Target, a bacterial SWIM zinc finger family protein: MDLMTFIGKSSEANIGKAIREFSFRPPRVEIVEERENLVKAYVSTSEGGNFAVMLSEDTASCGCRDNFQKGEICKHILVLVFHLIKERNP

Starting antibody Fv: VH: DVQLQQSGAELVRPGASVKLSCKASGYNFNDLNVHWVKQTPVHGLEWIGAIALFFDVNAYSQKFKGKATKTADKSSSTAYMELRSLTSEDSAVYYCTIEIHGQNYLLYWGQGTLVTVSS VL: DIVMTQSPKSMSMSVGERVTLSCKASENIGNDLSWYQQKPEQSPKLLIYGASNRHTGVPDRFTGSGSATDFTLTLSSVQAEDLADYYCGQKDGESFTFGAGTKLELK

Folding the sequences together gives this model.
Amino acid sequence: MDLMTFIGKSSEANIGKAIREFSFRPPRVEIVEERENLVKAYVSTSEGGNFAVMLSEDTASCGCRDNFQKGEICKHILVLVFHLIKERNP
Amino acid sequence: DVQLQQSGAELVRPGASVKLSCKASGYNFNDLNVHWVKQTPVHGLEWIGAIALFFDVNAYSQKFKGKATKTADKSSSTAYMELRSLTSEDSAVYYCTIEIHGQNYLLYWGQGTLVTVSS
Amino acid sequence: DIVMTQSPKSMSMSVGERVTLSCKASENIGNDLSWYQQKPEQSPKLLIYGASNRHTGVPDRFTGSGSATDFTLTLSSVQAEDLADYYCGQKDGESFTFGAGTKLELK
Repeated sequence: MDLMTFIGKSSEANIGKAIREFSFRPPRVEIVEERENLVKAYVSTSEGGNFAVMLSEDTASCGCRDNFQKGEICKHILVLVFHLIKERNP
Repeated sequence: DVQLQQSGAELVRPGASVKLSCKASGYNFNDLNVHWVKQTPVHGLEWIGAIALFFDVNAYSQKFKGKATKTADKSSSTAYMELRSLTSEDSAVYYCTIEIHGQNYLLYWGQGTLVTVSS
Repeated sequence: DIVMTQSPKSMSMSVGERVTLSCKASENIGNDLSWYQQKPEQSPKLLIYGASNRHTGVPDRFTGSGSATDFTLTLSSVQAEDLADYYCGQKDGESFTFGAGTKLELK
């Protein structure tokens, strides 16, 4: 799975906000399942949400309003992507 | 344990710039947020800013925007802070200190660098 | 920015006395408060994180408590080596803020 694909689908503004949040106030990430082309996780924010996030080869989904209703690559998806990049490049 | 080794004391003239260094060892450098803190007898500990090293993102105290610039060299595991347009108000001890990404507290501190601005 | 107000500014104590230091935040910060000790001629060092968790190696005579806006650091029995400046600090979004500190001196 190419994690950069999900970043490329996101807006510059959303990427910038997610980078700053990840850098200074990272949400908690709980990986439920991780395979080469599938990741399932829960992403918890300081705002109290706990969202099921899935990455599949080139598809991302989250139960939050921004993704579920608007189809955006939301901050929860981006934070999971950044978490995986960090874990894979120690 | 993370060790933070700071550069030596500086005696500089008003109007000059100085670049302070902070070498980290004992932990993955990219997983650190490096903070800089100024100390004077009058103001105690003042937070200058932090650099989050995973993406090289800076945050600054409003007071120190324009005065301080923070950078890092990942190949040497060294963080830097440059202070520009020095005045006597910049005479202080400057600490680097680290937060392990996401922990929200300053875990290990360098030994401090004394900067004296004198005409 | 959140303002952290420490009191008292200083206090003189005898060895063996119980000491309570105060740190108040200008808005609710949950339990995101840390305490730092700075002995003369030394760097600060972490004592307490998350309002009440002692850092490794910190003696159990140090107790942090409080939440939201009101926090305390208590020494159950002051020792000579505890004479230092004590700072509280907290992270607000991207920023970090310290209190002005409390100086603990021996009578």

The starting Fv bound, in the model, around target F22, S23 and F24, flanked by hydrophobic I19 and F82 and basic R20 and K86. All structures and binding outcomes here were computed, and none was measured experimentally. Numbering is sequential along each chain; antibody residues are marked VH or VL, and unmarked residues are the target's.

## Step 1: VH V57Y

VH V57, in CDR-H2, lay against R20 and F24. Introducing tyrosine sharply lowered predicted affinity. The variant could not be placed reliably on the target, suggesting too little room for the ring.

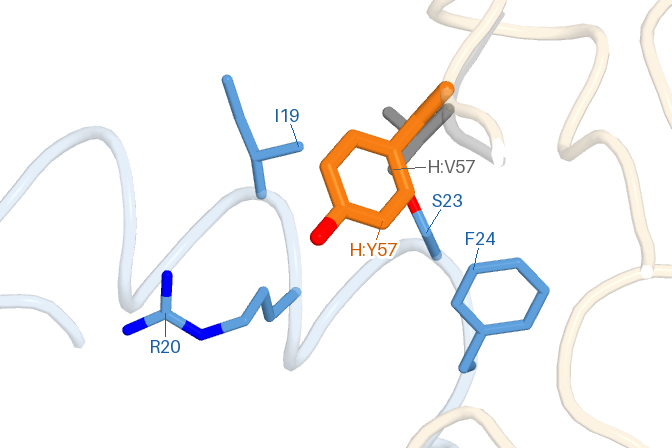
VH V57Y near I19, R20, S23 and F24, with the old side chain gray, the new one orange and target residues blue. The close-ups each come from a single predicted structure, whose polar contacts are dashed; the text follows the consensus of the predictions, so the two can differ.

## Step 2: VH N104L

VH N104, in CDR-H3, only grazed F24. With leucine there, the Fv ended up binding better in the prediction and became the working design. Leucine rested against R25, probably offering a nonpolar surface to the arginine's aliphatic stem, while VH V57 lost contact with R20.

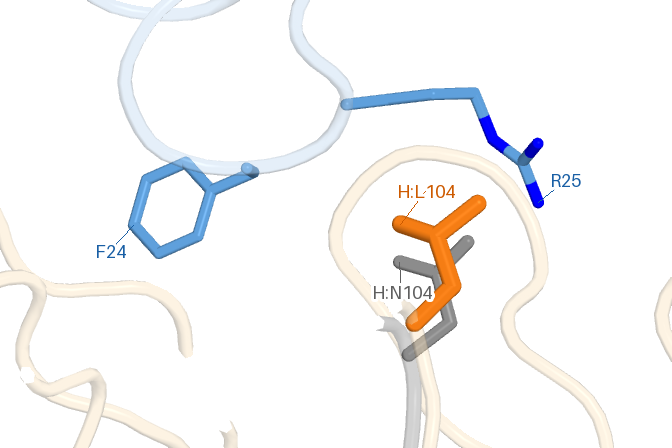
VH N104L with target F24 and R25.

## Step 3: VL E94Y

VL E94, in CDR-L3, formed a salt bridge with R20 and touched both it and F24. With tyrosine, the modelled Fv appeared to bind far less tightly. No dependable pose emerged; lost charge pairing and added bulk could both have contributed.

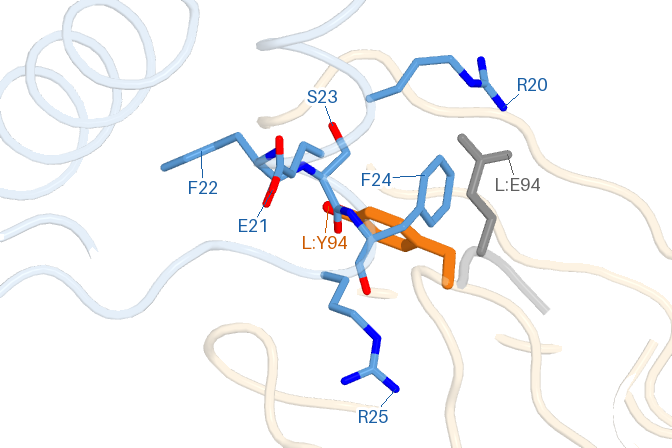
VL E94Y overlaid on the earlier pose, near target R20, F24 and R25.

## Step 4: VH F55W/L104I

VH F55, in CDR-H2, sat against I19, F22 and F82, and VH L104 against R25. With both replacements in place, the Fv greatly underperformed the working design in predicted binding. Its placement was uncertain. Tryptophan may have overfilled the hydrophobic patch, but isoleucine's effect could not be separated.

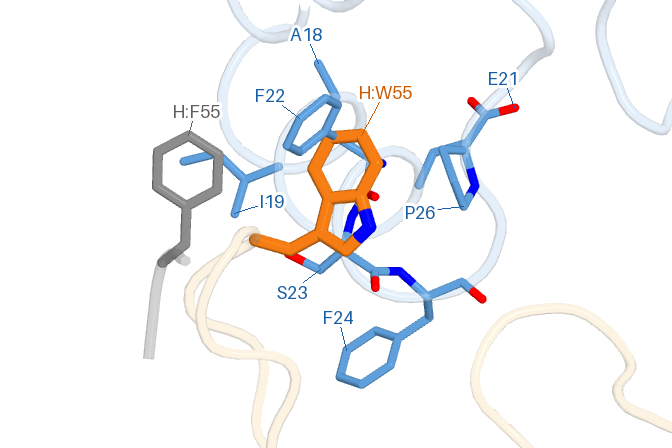
VH F55W overlaid on the earlier pose, near target I19, F22 and S23.

## Step 5: VH A59W/E99F

VH A59, in CDR-H2, contacted F24, which VH E99 in CDR-H3 only brushed. The variant's computed binding was judged much worse than the working design's. No convincing complex formed, possibly because the large rings crowded F24.

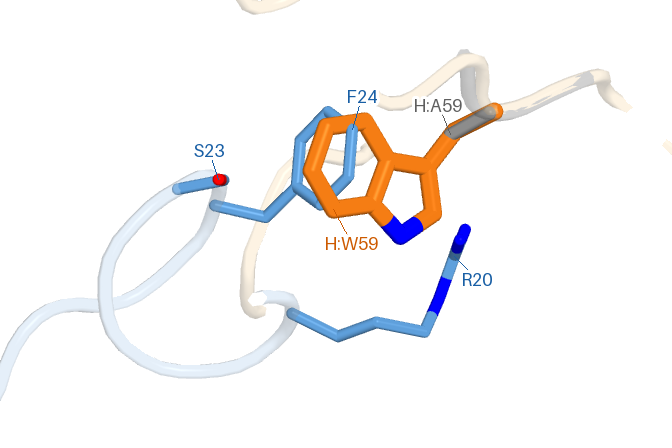
VH A59W overlaid on the earlier pose, near target R20, S23 and F24.

## Step 6: VH H101L/VL E94D

VH H101, in CDR-H3, hydrogen-bonded to the F22 backbone and touched F22, S23, P26 and K86. VL E94 paired with R20 and touched F24. Introducing these replacements lowered predicted affinity. Leucine lost the hydrogen bond and the P26 contact, while the shorter aspartate kept the salt bridge but no longer nestled against R20. Either loss could have mattered.

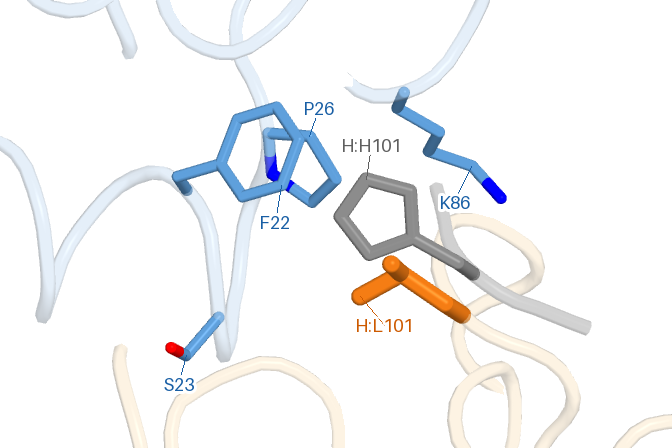
VH H101L with target F22, S23, P26 and K86.

## Step 7: VH A59Y/G102Y

VH A59 lay against F24, and VH G102 in CDR-H3 skimmed P26. As for this pair, the Fv ended up with far worse predicted binding. No reliable pose was found. A large ring at VH 59 had again accompanied a steep drop, consistent with limited space, although losing glycine could also have distorted CDR-H3.

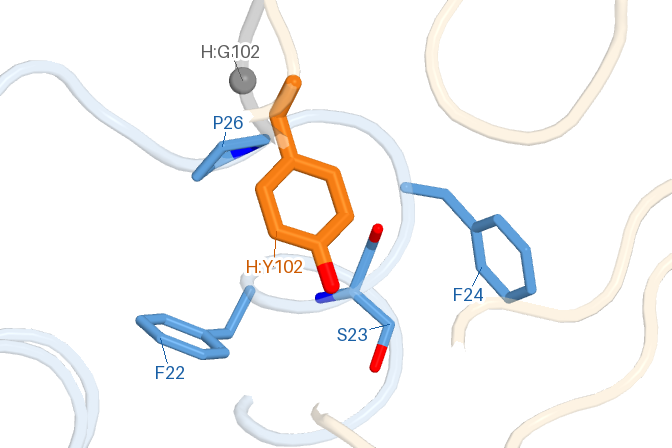
VH G102Y overlaid on the earlier pose, near target F22, S23, F24 and P26.

## Step 8: VH F54Y/F55S

In CDR-H2, VH F54 contacted F22 and K86, and VH F55 covered I19, F22 and F82. With these replacements, the Fv appeared in the model to bind much less tightly. The pose was unresolved. Serine probably left the hydrophobic patch uncovered, though tyrosine's added hydroxyl may also have been costly.

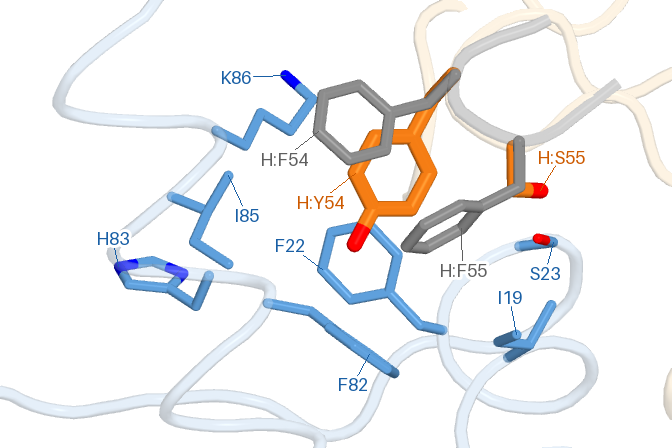
VH F54Y/F55S overlaid on the earlier pose, near target I19, F22, F82 and K86.

## Step 9: VH A52V/VL G93V

VH A52, in CDR-H2, fitted against S23 and F24; VL G93, in CDR-L3, lightly touched F24 and R25. With both valines in place, predicted binding fell far short of the working design. The model could not settle on a pose. Branched side chains may have fitted poorly so close to F24, but neither was tested alone.

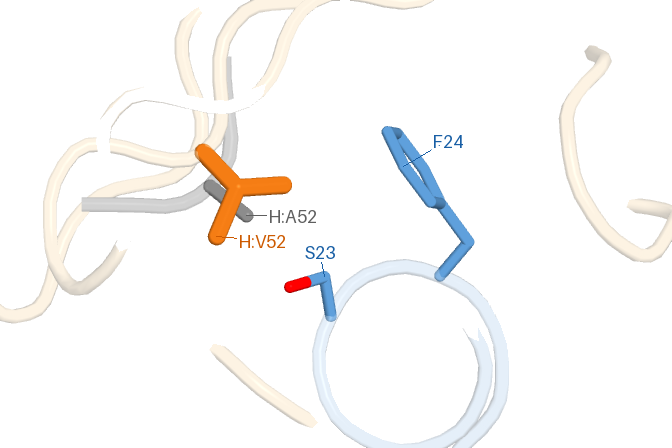
VH A52V with target S23 and F24.

## Step 10: VH N58L/VL D32Y

VH N58, in CDR-H2, hydrogen-bonded to R20 through its backbone, and VL D32, in CDR-L1, formed a salt bridge with R25. This variant's predicted binding was judged worse. Leucine kept the backbone bond and VH V57 gained contacts with R20 and S23, but tyrosine made no lasting target contact. The lost salt bridge was the likelier cause.

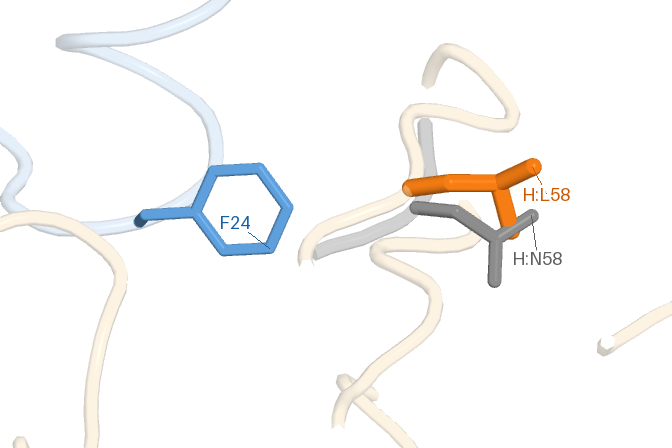
VH N58L with target F24.

## Step 11: VH D31H/VL D92S

VH D31, in CDR-H1, formed a salt bridge with K86, while VL D92, in CDR-L3, had only marginal contact with R25. Introducing the pair raised predicted affinity, and both replacements were carried forward. Histidine lay against K86 and P90 and hydrogen-bonded to the N89 backbone, as VH N28 now did too. Serine remained marginal. The new hold on the target's C-terminus plausibly outweighed the lost salt bridge, although neither replacement was isolated.

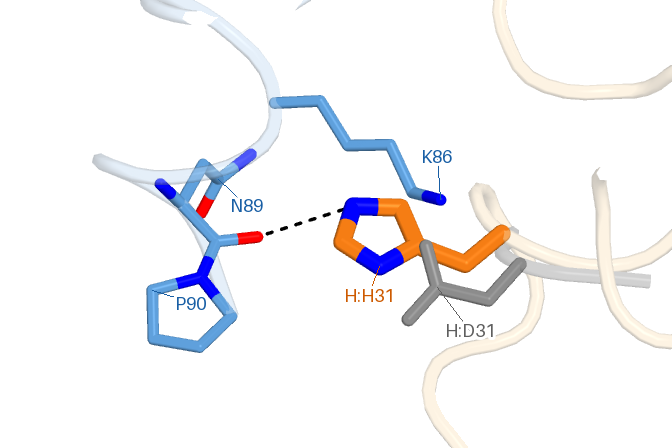
VH D31H with target K86, N89 and P90.

## Step 12: VH D56I/VL G93K

VH D56, in CDR-H2, had no persistent target contact, and VL G93 just reached F24 and R25. As for these replacements, the Fv ended up with better computed binding, and both entered the working design. Lysine formed a salt bridge with E47, while VL K91 stopped resting against F24. Isoleucine still made no stable contact. The new charge pair was the likeliest explanation, though an indirect effect of isoleucine remained possible.

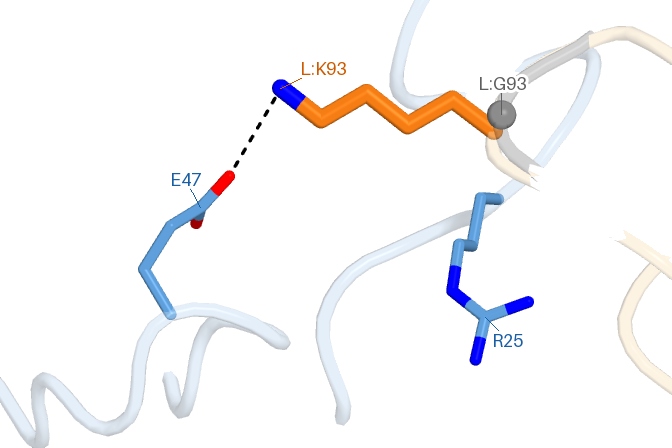
VL G93K with target R25 and E47.

## Step 13: VL E94Q

VL E94 still paired with R20 and touched F24. With glutamine, the Fv appeared to bind less tightly in the prediction. Glutamine kept the F24 contact but offered R20 only a hydrogen bond, and VH F54 gained contact with I85. Because the two side chains are nearly the same size, the drop pointed to the value of the negative charge.

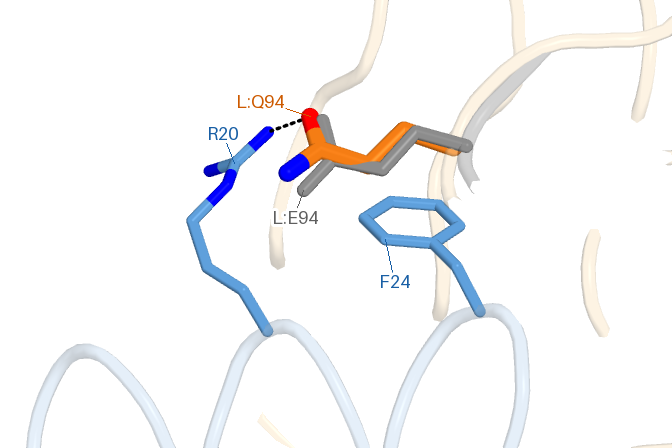
VL E94Q with target R20 and F24.

## Step 14: VH L104Y/VL E94N

VH L104 by now only brushed F24 and R25, while VL E94 held its R20 salt bridge. With these replacements in place, the Fv was predicted to underperform the working design by a wide margin. Tyrosine contacted R25 and P26 and hydrogen-bonded to the P26 backbone, but asparagine lost R20 and scarcely reached F24. VH V57 gained contact with S23 and VL K91 with F24, whereas the hydrogen bonds from VH N28 to P90 and VH N58 to R20 disappeared, as did the VH H101 contact with S23. The gains apparently could not offset these losses, particularly at R20.

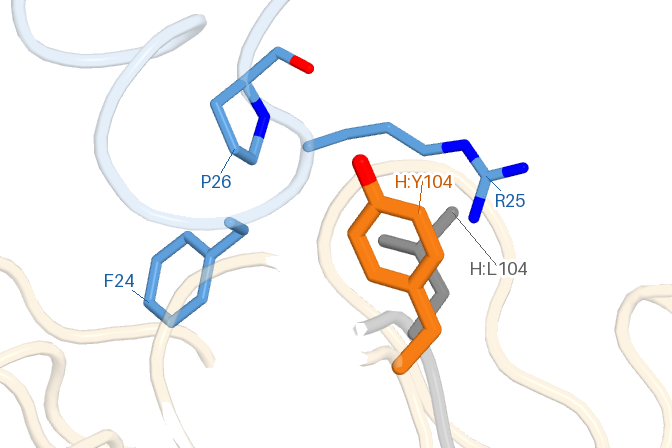
VH L104Y with target F24, R25 and P26.

## Step 15: VH F54Y/L104V

VH F54 lay against F22 and K86, and VH L104 grazed F24 and R25. The variant's modelled binding was judged far worse. Tyrosine kept the same partners, valine made no sustained contact, and VH N28 and VH H31 lost their hydrogen bonds to the target's C-terminal backbone. A shift of neighbouring CDR-H1 caused by tyrosine was plausible, but valine could not be excluded.

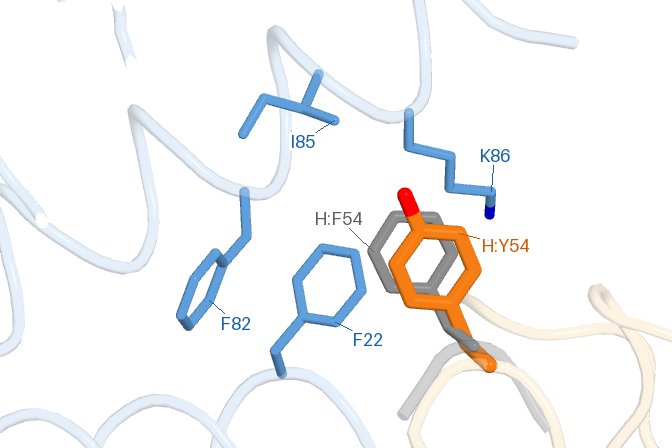
VH F54Y with target F22, F82, I85 and K86.

## Final design and target preferences

The best design came from step 12 and carried VH D31H/D56I/N104L and VL D92S/G93K. Its predicted binding was far better than that of the starting Fv, and its interface was modelled with confidence.

Final Fv: VH: DVQLQQSGAELVRPGASVKLSCKASGYNFNHLNVHWVKQTPVHGLEWIGAIALFFIVNAYSQKFKGKATKTADKSSSTAYMELRSLTSEDSAVYYCTIEIHGQLYLLYWGQGTLVTVSS VL: DIVMTQSPKSMSMSVGERVTLSCKASENIGNDLSWYQQKPEQSPKLLIYGASNRHTGVPDRFTGSGSATDFTLTLSSVQAEDLADYYCGQKSKESFTFGAGTKLELK

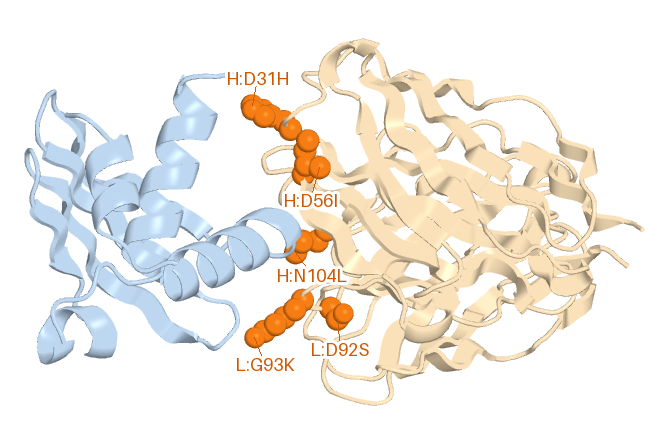
The final complex, with the target pale blue, the Fv pale orange and side chains differing from the start shown as orange spheres.

The predictions favored a close-fitting nonpolar core: phenylalanines at VH 54 and 55 over the I19/F22/F82 patch, and small side chains at VH 52, 57 and 59 around F24. Hydrogen bonds to the target backbone accompanied this core, from VH H101 to F22, VH N33 to S23 and VL K91 to F24.

At the rim, they favored complementary charges, with VL E94 facing R20, VL D32 facing R25 and VL K93 facing E47. They also favored leucine at VH 104 near R25, and histidine at VH 31, which joined VH N28 in holding the C-terminal backbone.

Changes to avoid, on these predictions, were bulky rings crowding F24, altered phenylalanines at VH 54 and 55, loss of the VH H101 hydrogen bond, and removal of the acids paired with R20 and R25. The evidence was most direct at VH 57, VH 104 and VL 94, where single replacements were tested; elsewhere it rested on paired replacements or modelled contacts.